# Designing a Helical Binder Against a Mixed Greasy and Charged Surface

The target is coenzyme A pyrophosphatase from Flavobacteriales, an enzyme that hydrolyses coenzyme A. Its chosen site poses a chemical problem: nonpolar and aromatic residues such as Tyr27, Val120 and Leu171 lie beside charged ones such as Arg28 and Lys41, and among loops whose backbone can hydrogen-bond. A binder must cover the greasy parts without leaving the polar parts unsatisfied.

Everything here, structures and binding outcomes alike, is computed by a prediction model; no assay has measured any of it.

Target sequence: MWNRQNLIARLQKEPPGERAHINFYPYRIKNKFIETEIDKKLSAVGIHLYPEKESIFFILIKRPNYNGYHSGQIAFPGGKKDATDINLLQTAKRESFEELNISMNIGELICELTAVYIPVSNFLVQPFVFLHHEKPNMIKNHEVAEVIEISLDELVNEENLGEINLENIGLSSVPAFIFEKCQVWGATALMLSEMKEMLK

Starting binder, the first reference: NDDEEEKEFEKNFEKFFEEFIEELKEEAKEKGKDIEEFEKKKKKGYEEFKKMIQEYGDDAFDPFMHELKKKLLQ

Co-folded model of the target and the binder:
Amino acid sequence: MWNRQNLIARLQKEPPGERAHINFYPYRIKNKFIETEIDKKLSAVGIHLYPEKESIFFILIKRPNYNGYHSGQIAFPGGKKDATDINLLQTAKRESFEELNISMNIGELICELTAVYIPVSNFLVQPFVFLHHEKPNMIKNHEVAEVIEISLDELVNEENLGEINLENIGLSSVPAFIFEKCQVWGATALMLSEMKEMLK
Amino acid sequence: NDDEEEKEFEKNFEKFFEEFIEELKEEAKEKGKDIEEFEKKKKKGYEEFKKMIQEYGDDAFDPFMHELKKKLLQ
């Protein structure tokens, strides 16, 4: 089903943008604060696609528990822009190298997804999609509790869309991707929602 | 240690929360909902919002707003 040229062709179409985010969380705060970008903190994530087992996989990580901002969150590798980064693409590559030992010189940049604004921390998160010729040799660092590999077949399967309960804070029926190895909600799910739509 | 960062986050959350609530309040008026009841639910929602940030951080913001709208417009 997935071959390199067909995958590239789908991912280089015009992304659906904020519409894909609103389709997933209809009451998401609108772009009002995105339009005032001067004050936002900048960050980036890397979405690393690679062939494996006759399919294409991507990488998620589980963050370790630290100081008040942990709930077993599932994310793409990434982090905030620092002074050594000439742009956000370098941020995504540097963070992928630091967290997973993915060389900054491998993988082809296929596209950017629509940036996601995170109101709580005031971060704008730019996702970059890389396509590798083979699975990267990954070695996690202290920022990564677990490396999780998900197939594009799982991503596009509508049966894996559902709702979860976050009962310890009173949230029920939270829209999420429900994969065999993890559940993904929040900002990461918005990025997955957009990528899924592009792959249909 | 992190008290000042937490206070900054609370101020940012309050701004976003109030804007979201103003939109919902207008919708509640259009549906003929009891505004006094709405204000009580709003206060409870803000307290739950602060707990959500402590437990889940940034990732829970959108799911929480989705749930909060459902509660406020019931």
């Amino acid at each position: 089903m997935w071959n390199r040229q067909n995958l590239i062709a789908r991912l280089q179409k015009e992304p659906p943008g904020e519409r894909a985010h609103i389709n997933f969380y209809p009451y998401r705060i609108k772009n009002k604060f995105i339009e005032t970008e001067i004050d936002k903190k900048l960050s980036a994530v890397g979405i690393h696609l690679y062939p494996e087992k006759e399919s294409i996989f991507f990488i998620l990580i589980k963050r370790p528990n630290y100081n008040g901002y942990h709930s077993g969150q599932i994310a793409f590798p990434g982090g905030k822009k620092d002074a050594t980064d000439i742009n956000l693409l370098q941020t995504a590559k540097r963070e992928s190298f630091e967290e997973l030992n993915i060389s900054m010189n491998i993988g082809e940049l296929i596209c950017e997804l629509t940036a996601v604004y995170i109101p709580v921390s005031n971060f704008l998160v730019q996702p970059f999609v890389f396509l590798h010729h083979e699975k990267p040799n990954m070695i996690k660092n202290h920022e990564v509790a677990e490396v999780i590999e998900i197939s594009l077949d799982e991503l596009v399967n509508e049966e894996n869309l559902g709702e979860i309960n976050l009962e310890n804070i009173g949230l029920s029926s939270v829209p999420a991707f429900i994969f065999e190895k993890c559940q993904v909600w929040g900002a990461t799910a918005l990025m997955l929602s957009e990528m899924k739509e592009m792959l249909k | 240690n992190d008290d000042e960062e937490e206070k900054e986050f609370e101020k940012n959350f309050e701004k976003f929360f109030e804007e979201f609530i103003e939109e919902l309040k207008e919708e509640a008026k259009e549906k003929g909902k009891d505004i006094e009841e709405f204000e009580k639910k709003k206060k409870k929602g803000y307290e739950e919002f602060k707990k959500m940030i402590q437990e889940y951080g940034d990732d829970a913001f959108d799911p929480f707003m989705h749930e909060l709208k459902k509660k406020l417009l019931q």

The binder has three helices. Each candidate below is compared with the current reference, which changes only when stated.

## 1. Candidate I53T + D59Q

Problem: On the binder, Ile53 (helix 2) rests against target Val120, and Asp59 (start of helix 3) meets target Gln73 and Trp185. Is predicted binding preserved, improved or reduced following I53T + D59Q?

Solution: Preserved, by prediction. Thr53 loses steady contact, while Gln59 keeps both neighbours. Gln is polar like Asp, which probably lets it fit the same mixed surroundings without the charge.

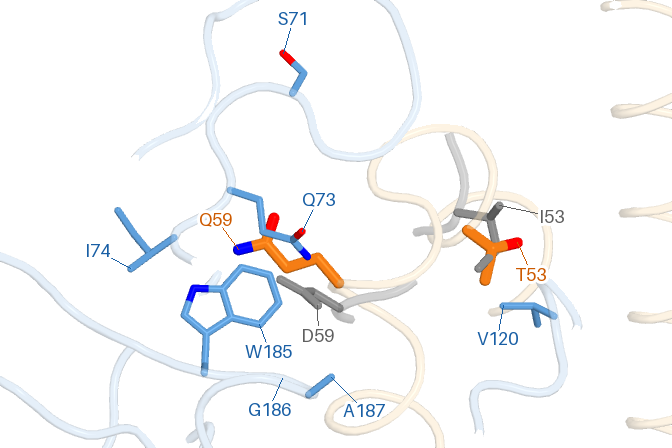
Close-up of D59Q and I53T (old side chains gray, new orange, target blue), with target Gln73, Val120, Trp185 and Ala187 among those drawn. Here and below, any dashes link polar atoms that lie close in one sampled model; the text counts only contacts that most of the models share.

## 2. Candidate F16W + Q54M + F61Y

Problem: Binder Phe16 (helix 1) touches target Ile29, Phe33, Tyr117 and Pro119. Phe61 (helix 3) touches Ile29, Pro119 and Val120; Gln54 has no steady contact. Determine whether the variant is predicted to retain, exceed or fall short of the reference's binding.

Solution: It is predicted to retain it. Trp16 moves to Ile34, Pro119 and Val120, Tyr61 meets Ile118, Pro119 and Val120, and Met54 stays idle. Both contacting positions remain aromatic, a likely reason for the small effect.

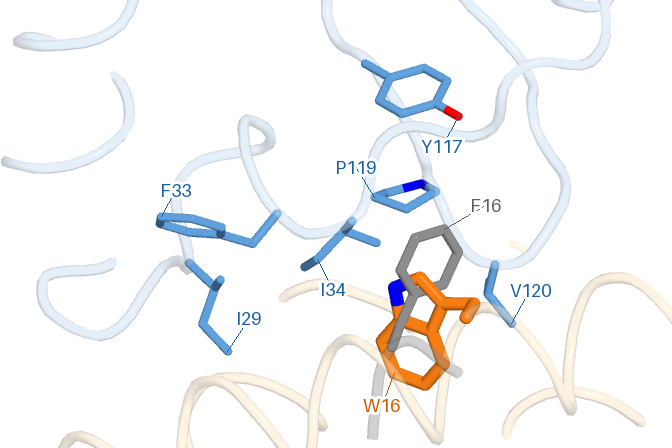
Close-up of F16W, with target Ile29, Phe33, Ile34, Tyr117, Pro119 and Val120.

## 3. Candidate E55D + F61Y

Problem: Binder Glu55 (helix 2) only grazes target His70, while Phe61 covers Ile29, Pro119 and Val120. Does E55D + F61Y bring about stronger predicted binding than the reference's?

Solution: No; predicted binding matches the reference. Asp55 grazes Gly68 instead, and Tyr61 keeps Pro119 and Val120 but not Ile29. Tyr retains the aromatic ring, which may be enough here.

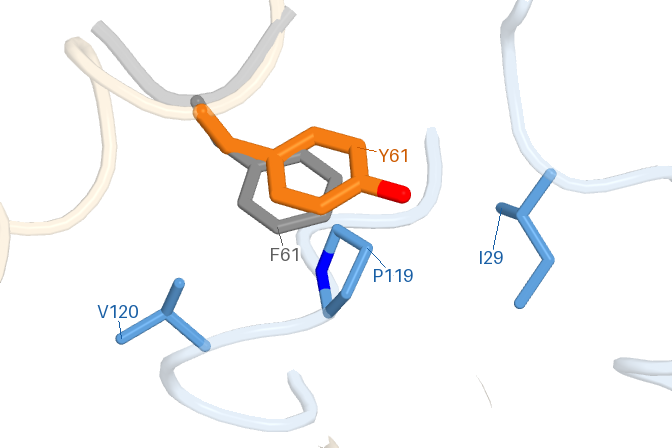
Close-up of F61Y, with target Ile29, Pro119 and Val120.

## 4. Candidate D2H + F13V

Problem: Binder Asp2, near the start of the chain, touches nothing steadily; Phe13 (helix 1) sits against target Val120. Is this binder predicted to be improved by D2H + F13V?

Solution: It appears not; the prediction is essentially unchanged. His2 remains without contact, Val13 has only a marginal one with Val120, and nearby Phe9 loses Ser121. The contacts shrink with no matching penalty, and they don't explain why.

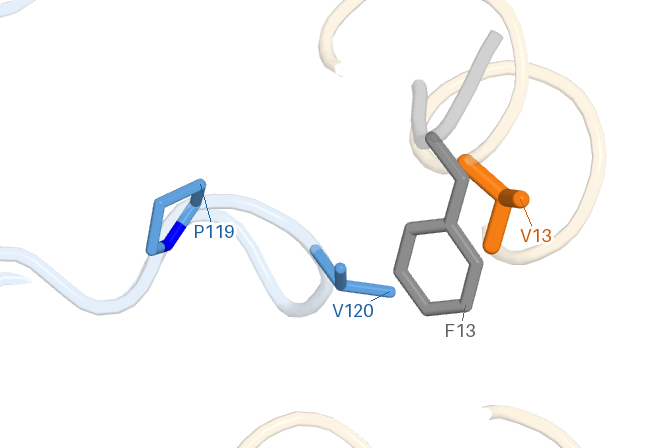
Close-up of F13V, with target Pro119 and Val120.

## 5. Candidate E55D + P63E + M65K

Problem: In helix 3 of the binder, Pro63 contacts target Tyr25, Val174 and Trp185, and Met65 lightly meets Tyr27. Glu55 again grazes His70. Assess whether the three substitutions damage predicted binding.

Solution: They don't; predicted binding is stable. The binder shifts on the surface. Glu63 touches Tyr25, Leu171 and Val174, Lys65 hydrogen-bonds to the backbone of Ile29, and Asp55 still grazes His70. Phe9, Met52 and Tyr56 each lose a contact, so polar gains may be offsetting nonpolar losses.

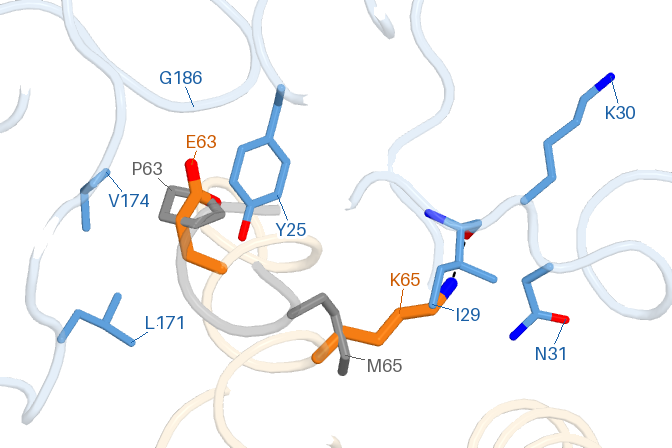
Close-up of P63E and M65K, with target Tyr25, Ile29, Leu171 and Val174 among those drawn.

## 6. Candidate F16H + D59E

Problem: Binder Phe16 lies among target Ile29, Phe33, Tyr117 and Pro119, and Asp59 against Gln73 and Trp185. Is predicted binding preserved, improved or reduced following F16H + D59E?

Solution: Preserved, by prediction. His16 keeps Tyr117 and Pro119, adding hydrogen bonds to Tyr117 and to the backbone of Pro119. Glu59 keeps Trp185 and hydrogen-bonds to the backbone of Ala187. His is both aromatic and polar, which plausibly suits this mixed spot.

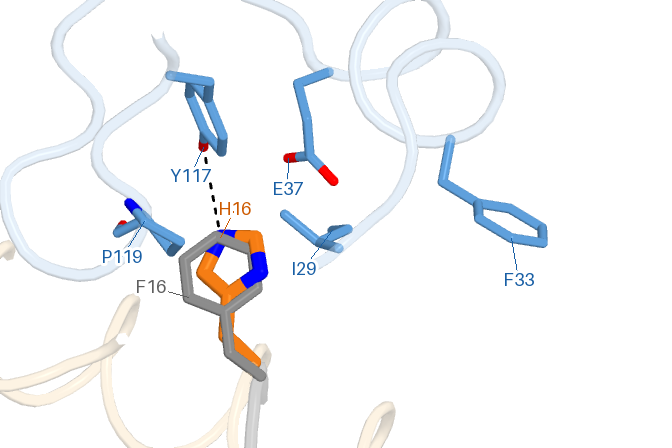
Close-up of F16H, with target Ile29, Phe33, Glu37, Tyr117 and Pro119.

## 7. Candidate F61A + F64V

Problem: Binder Phe61 covers target Ile29, Pro119 and Val120, and Phe64, also in helix 3, covers Leu171. Determine whether the variant is predicted to retain, exceed or fall short of the reference's binding.

Solution: It is predicted to retain it. Ala61 and Val64 make only faint contacts. Phe16 gains Val120, Glu19 gains Phe33 and Met65 gains Ile29, so neighbours may be making up for the lost bulk.

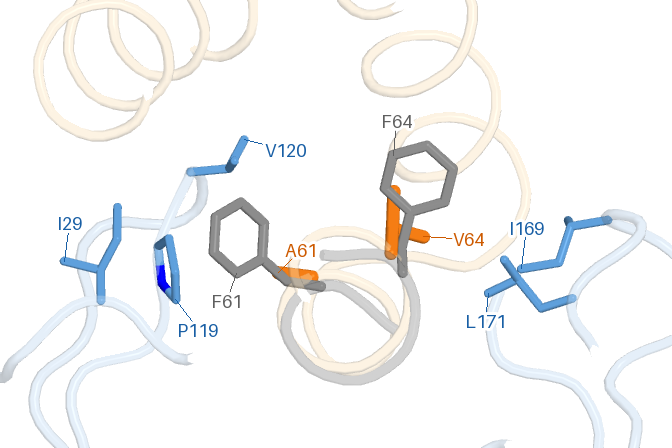
Close-up of F61A and F64V, with target Ile29, Pro119, Val120, Ile169 and Leu171.

## 8. Candidate F16H + H66N

Problem: Binder Phe16 still has its four neighbours, Ile29, Phe33, Tyr117 and Pro119. His66 (helix 3) touches target Tyr27 and Pro175. Does F16H + H66N bring about stronger predicted binding than the reference's?

Solution: Yes, plainly stronger binding is predicted. His16 touches Ile29, Tyr117 and Pro119 and hydrogen-bonds to Tyr117. Asn66 meets Tyr25 and Tyr27 and hydrogen-bonds to the backbone of Tyr27. That polar bond is a plausible contributor, but the pair is untested separately. Both substitutions enter the reference.

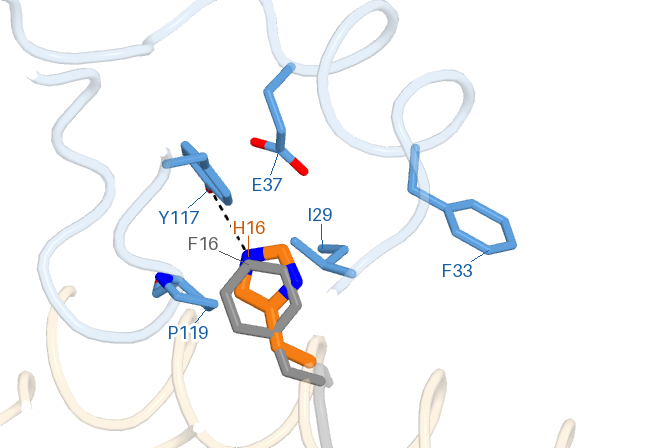
Close-up of F16H, with target Ile29, Phe33, Glu37, Tyr117 and Pro119.

## 9. Candidate F9M + Y56K + D59E

Problem: In the new reference, binder Phe9 touches target Val120 and Ser121; Tyr56 touches Leu166, Asn168, Ile169 and Trp185. Asp59 touches Gly186 and Ala187 and hydrogen-bonds to Gln73 and the backbone of Ala187. Is this binder predicted to be improved by the three substitutions?

Solution: It appears not; no real change is predicted. Met9 keeps only Val120, Lys56 swings to Tyr69, and Glu59 keeps both hydrogen bonds. Glu67 gains hydrogen bonds to the backbone of Ser172 and Ser173, which may balance the lost nonpolar contact.

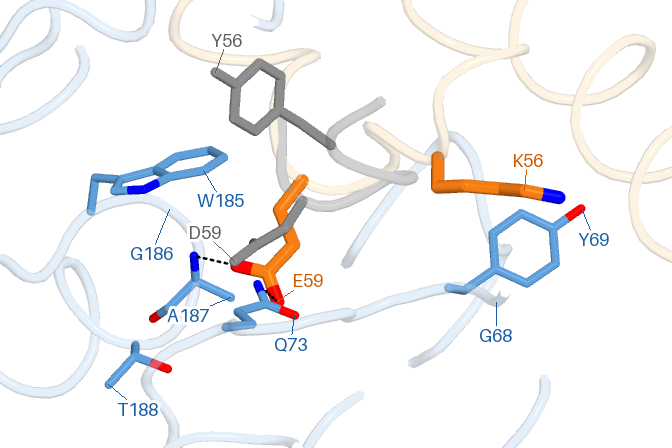
Close-up of D59E and Y56K, with target Tyr69, Gln73, Trp185 and Ala187 among those drawn.

## 10. Candidate E55R + N66F

Problem: Binder Glu55 now hydrogen-bonds to target Asn168. Asn66 touches Tyr25 and Tyr27 and hydrogen-bonds to the backbone of Tyr27. Assess whether E55R + N66F damages predicted binding.

Solution: It does; predicted binding plainly suffers. Arg55 only skims Asn168, and Phe66 contacts Pro26 and Tyr27 without a hydrogen bond. A Phe side chain cannot make one, so that loss may contribute, though the two substitutions are not separated.

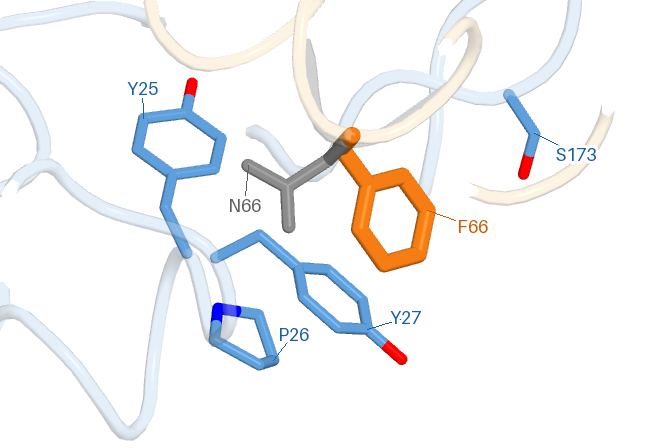
Close-up of N66F, with target Tyr25, Pro26, Tyr27 and Ser173.

## 11. Candidate E19Q + F61I

Problem: Binder Glu19 (helix 1) lightly touches target Ile29 and Phe33, and Phe61 covers Pro119 and Val120. Is predicted binding preserved, improved or reduced following E19Q + F61I?

Solution: Reduced, plainly, in the prediction. The model does not place either new side chain reliably, so the contacts cannot explain the drop. Losing the ring at 61 is not a sufficient account, since F61A was tolerated alongside F64V.

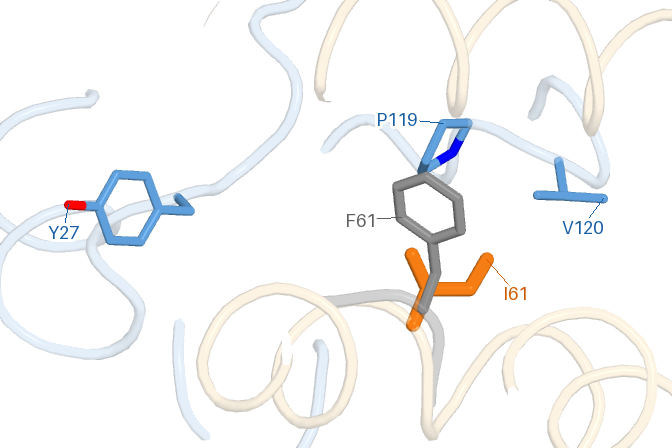
Close-up of F61I, with target Tyr27, Pro119 and Val120.

## 12. Candidate N1P + F64Y

Problem: Binder Asn1, at the chain's start, has no steady contact; Phe64 covers target Leu171. Determine whether the variant is predicted to retain, exceed or fall short of the reference's binding.

Solution: It is predicted to exceed it by a large margin. Pro1 reaches Tyr69, and Tyr64 stays on Leu171. Elsewhere, Lys51 and Tyr56 gain hydrogen bonds to the backbone of Asn168 and Glu167. This added polar bonding may help, but neither substitution can claim the gain. Both join F16H and H66N in the reference.

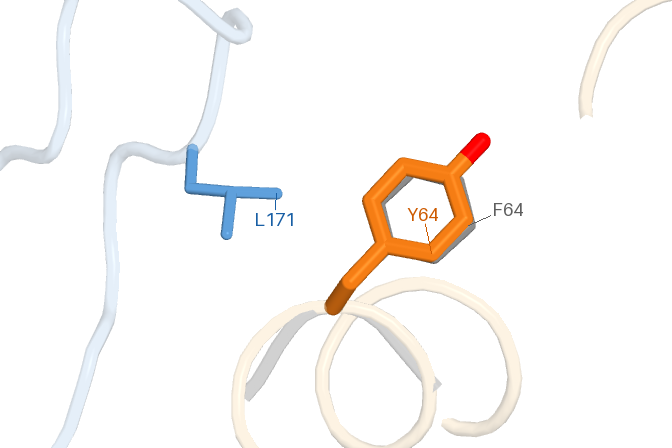
Close-up of F64Y, with target Leu171.

## 13. Candidate E8D + K15R + H16M

Problem: In helix 1 of the binder, Glu8 forms a salt bridge with target Lys41, Lys15 is free, and His16 touches Tyr117 and Pro119. Does this triple substitution bring about stronger predicted binding than the reference's?

Solution: No, predicted binding weakens greatly. Asp8 touches nothing steadily, Arg15 meets Phe33, and Met16 touches Phe33, Tyr117 and Pro119. Asn12 also loses its hydrogen bond to the backbone of Val120. Asp is shorter than Glu, and the lost salt bridge may be part of the cost.

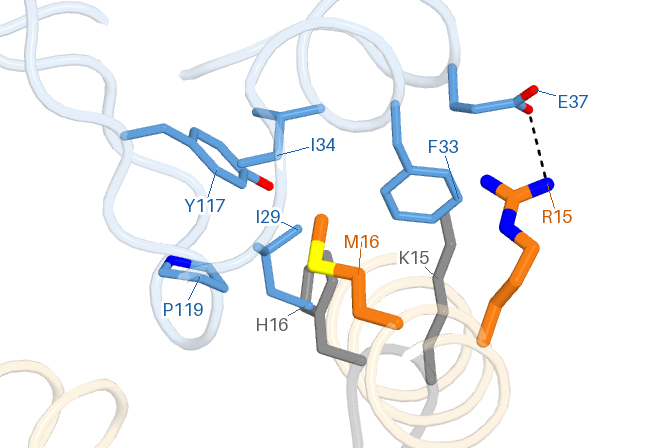
Close-up of H16M and K15R, with target Ile29, Phe33, Ile34, Glu37, Tyr117 and Pro119.

## 14. Candidate F49Y + D59E + K69W

Problem: Binder Phe49 (helix 2) grazes target Val120. Asp59 touches Gly186 and Ala187, with a hydrogen bond to the backbone of Ala187, and Lys69 (helix 3) lies on Tyr27. Is this binder predicted to be improved by the three substitutions?

Solution: It appears so, plainly. Tyr49 has no steady contact, Glu59 moves to Gln73 and Trp185, and Trp69 covers Pro26 and Tyr27. Glu27 also gains a salt bridge with Lys30. Trp's broad aromatic surface plausibly suits Pro26 and Tyr27, though the gain belongs to the set. All three enter the reference.

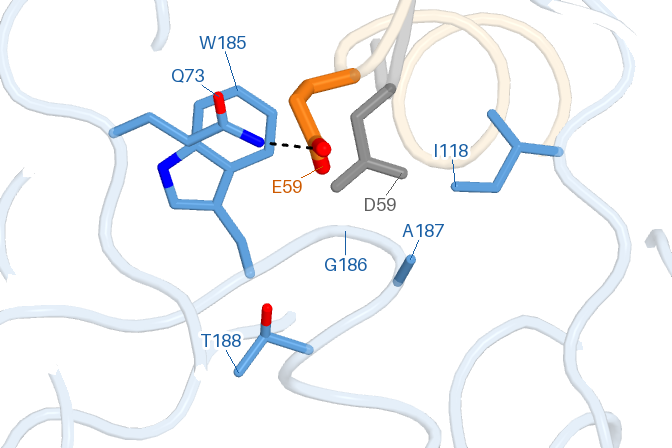
Close-up of D59E, with target Gln73, Ile118, Trp185, Gly186, Ala187 and Thr188.

## 15. Candidate F9V + Y64M

Problem: Binder Phe9 touches target Val120 and Ser121, and Tyr64 covers Leu171. Assess whether F9V + Y64M damages predicted binding.

Solution: It does; predicted binding suffers badly. Val9 keeps Val120 but not Ser121, and Met64 stays on Leu171. Lys51 and Glu67 each lose a hydrogen bond to the loop backbone, at Asn168 and Ser173. Both substitutions remove an aromatic ring, a possible shared cause, but their effects are not separated.

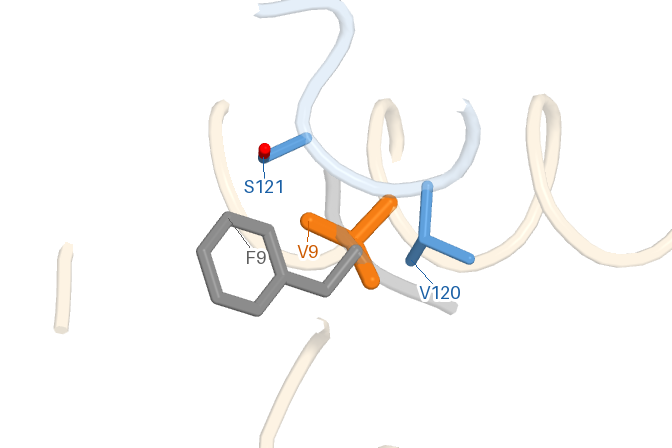
Close-up of F9V, with target Val120 and Ser121.

## The final design

The overall best is the candidate from problem 14, carrying N1P, F16H, F49Y, D59E, F64Y, H66N and K69W. It is predicted to bind far better than the starting binder.

Final binder: PDDEEEKEFEKNFEKHFEEFIEELKEEAKEKGKDIEEFEKKKKKGYEEYKKMIQEYGDEAFDPYMNELWKKLLQ

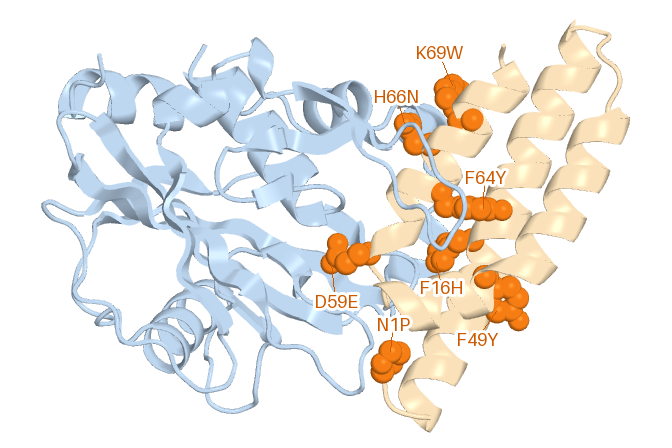
The whole final complex, target pale blue and binder pale orange, with side chains that differ from the start as orange spheres.

## What this target wants from a binder

The predictions favor a nonpolar core with polar residues around it. In helix 1, Phe9 and Phe13 cover target Val120. Met9 and Val13 were tolerated in their sets, but Val9 appeared in a much weaker pair, so keeping Phe9 is the cautious choice. Position 16 accepts aromatic residues, and His appears in the best designs; Met16 came with a large predicted loss, shared with two other substitutions. Glu8 is worth keeping opposite Lys41.

In helix 3, an aromatic residue at 64 suits Leu171, with Tyr in the best designs, although Val64 was once tolerated. Position 66 favors a small polar side chain such as Asn, which can bond to the backbone of Tyr27; avoid Phe there. Trp69 offers broad cover for Pro26 and Tyr27. Asp62 forms a salt bridge with Arg28, and Glu67 bonds to the serine loop; neither was itself varied. Position 59 tolerates Asp, Gln or Glu.

In helix 2, Glu55 pairs with Asn168 in the final model. Asp was harmless there in the early background, but Arg came with a loss. At 61, Phe is the safe choice: Tyr and Ala were tolerated, while Ile came with an unexplained drop. Most of these substitutions were tried in company, so test them singly before relying on any one.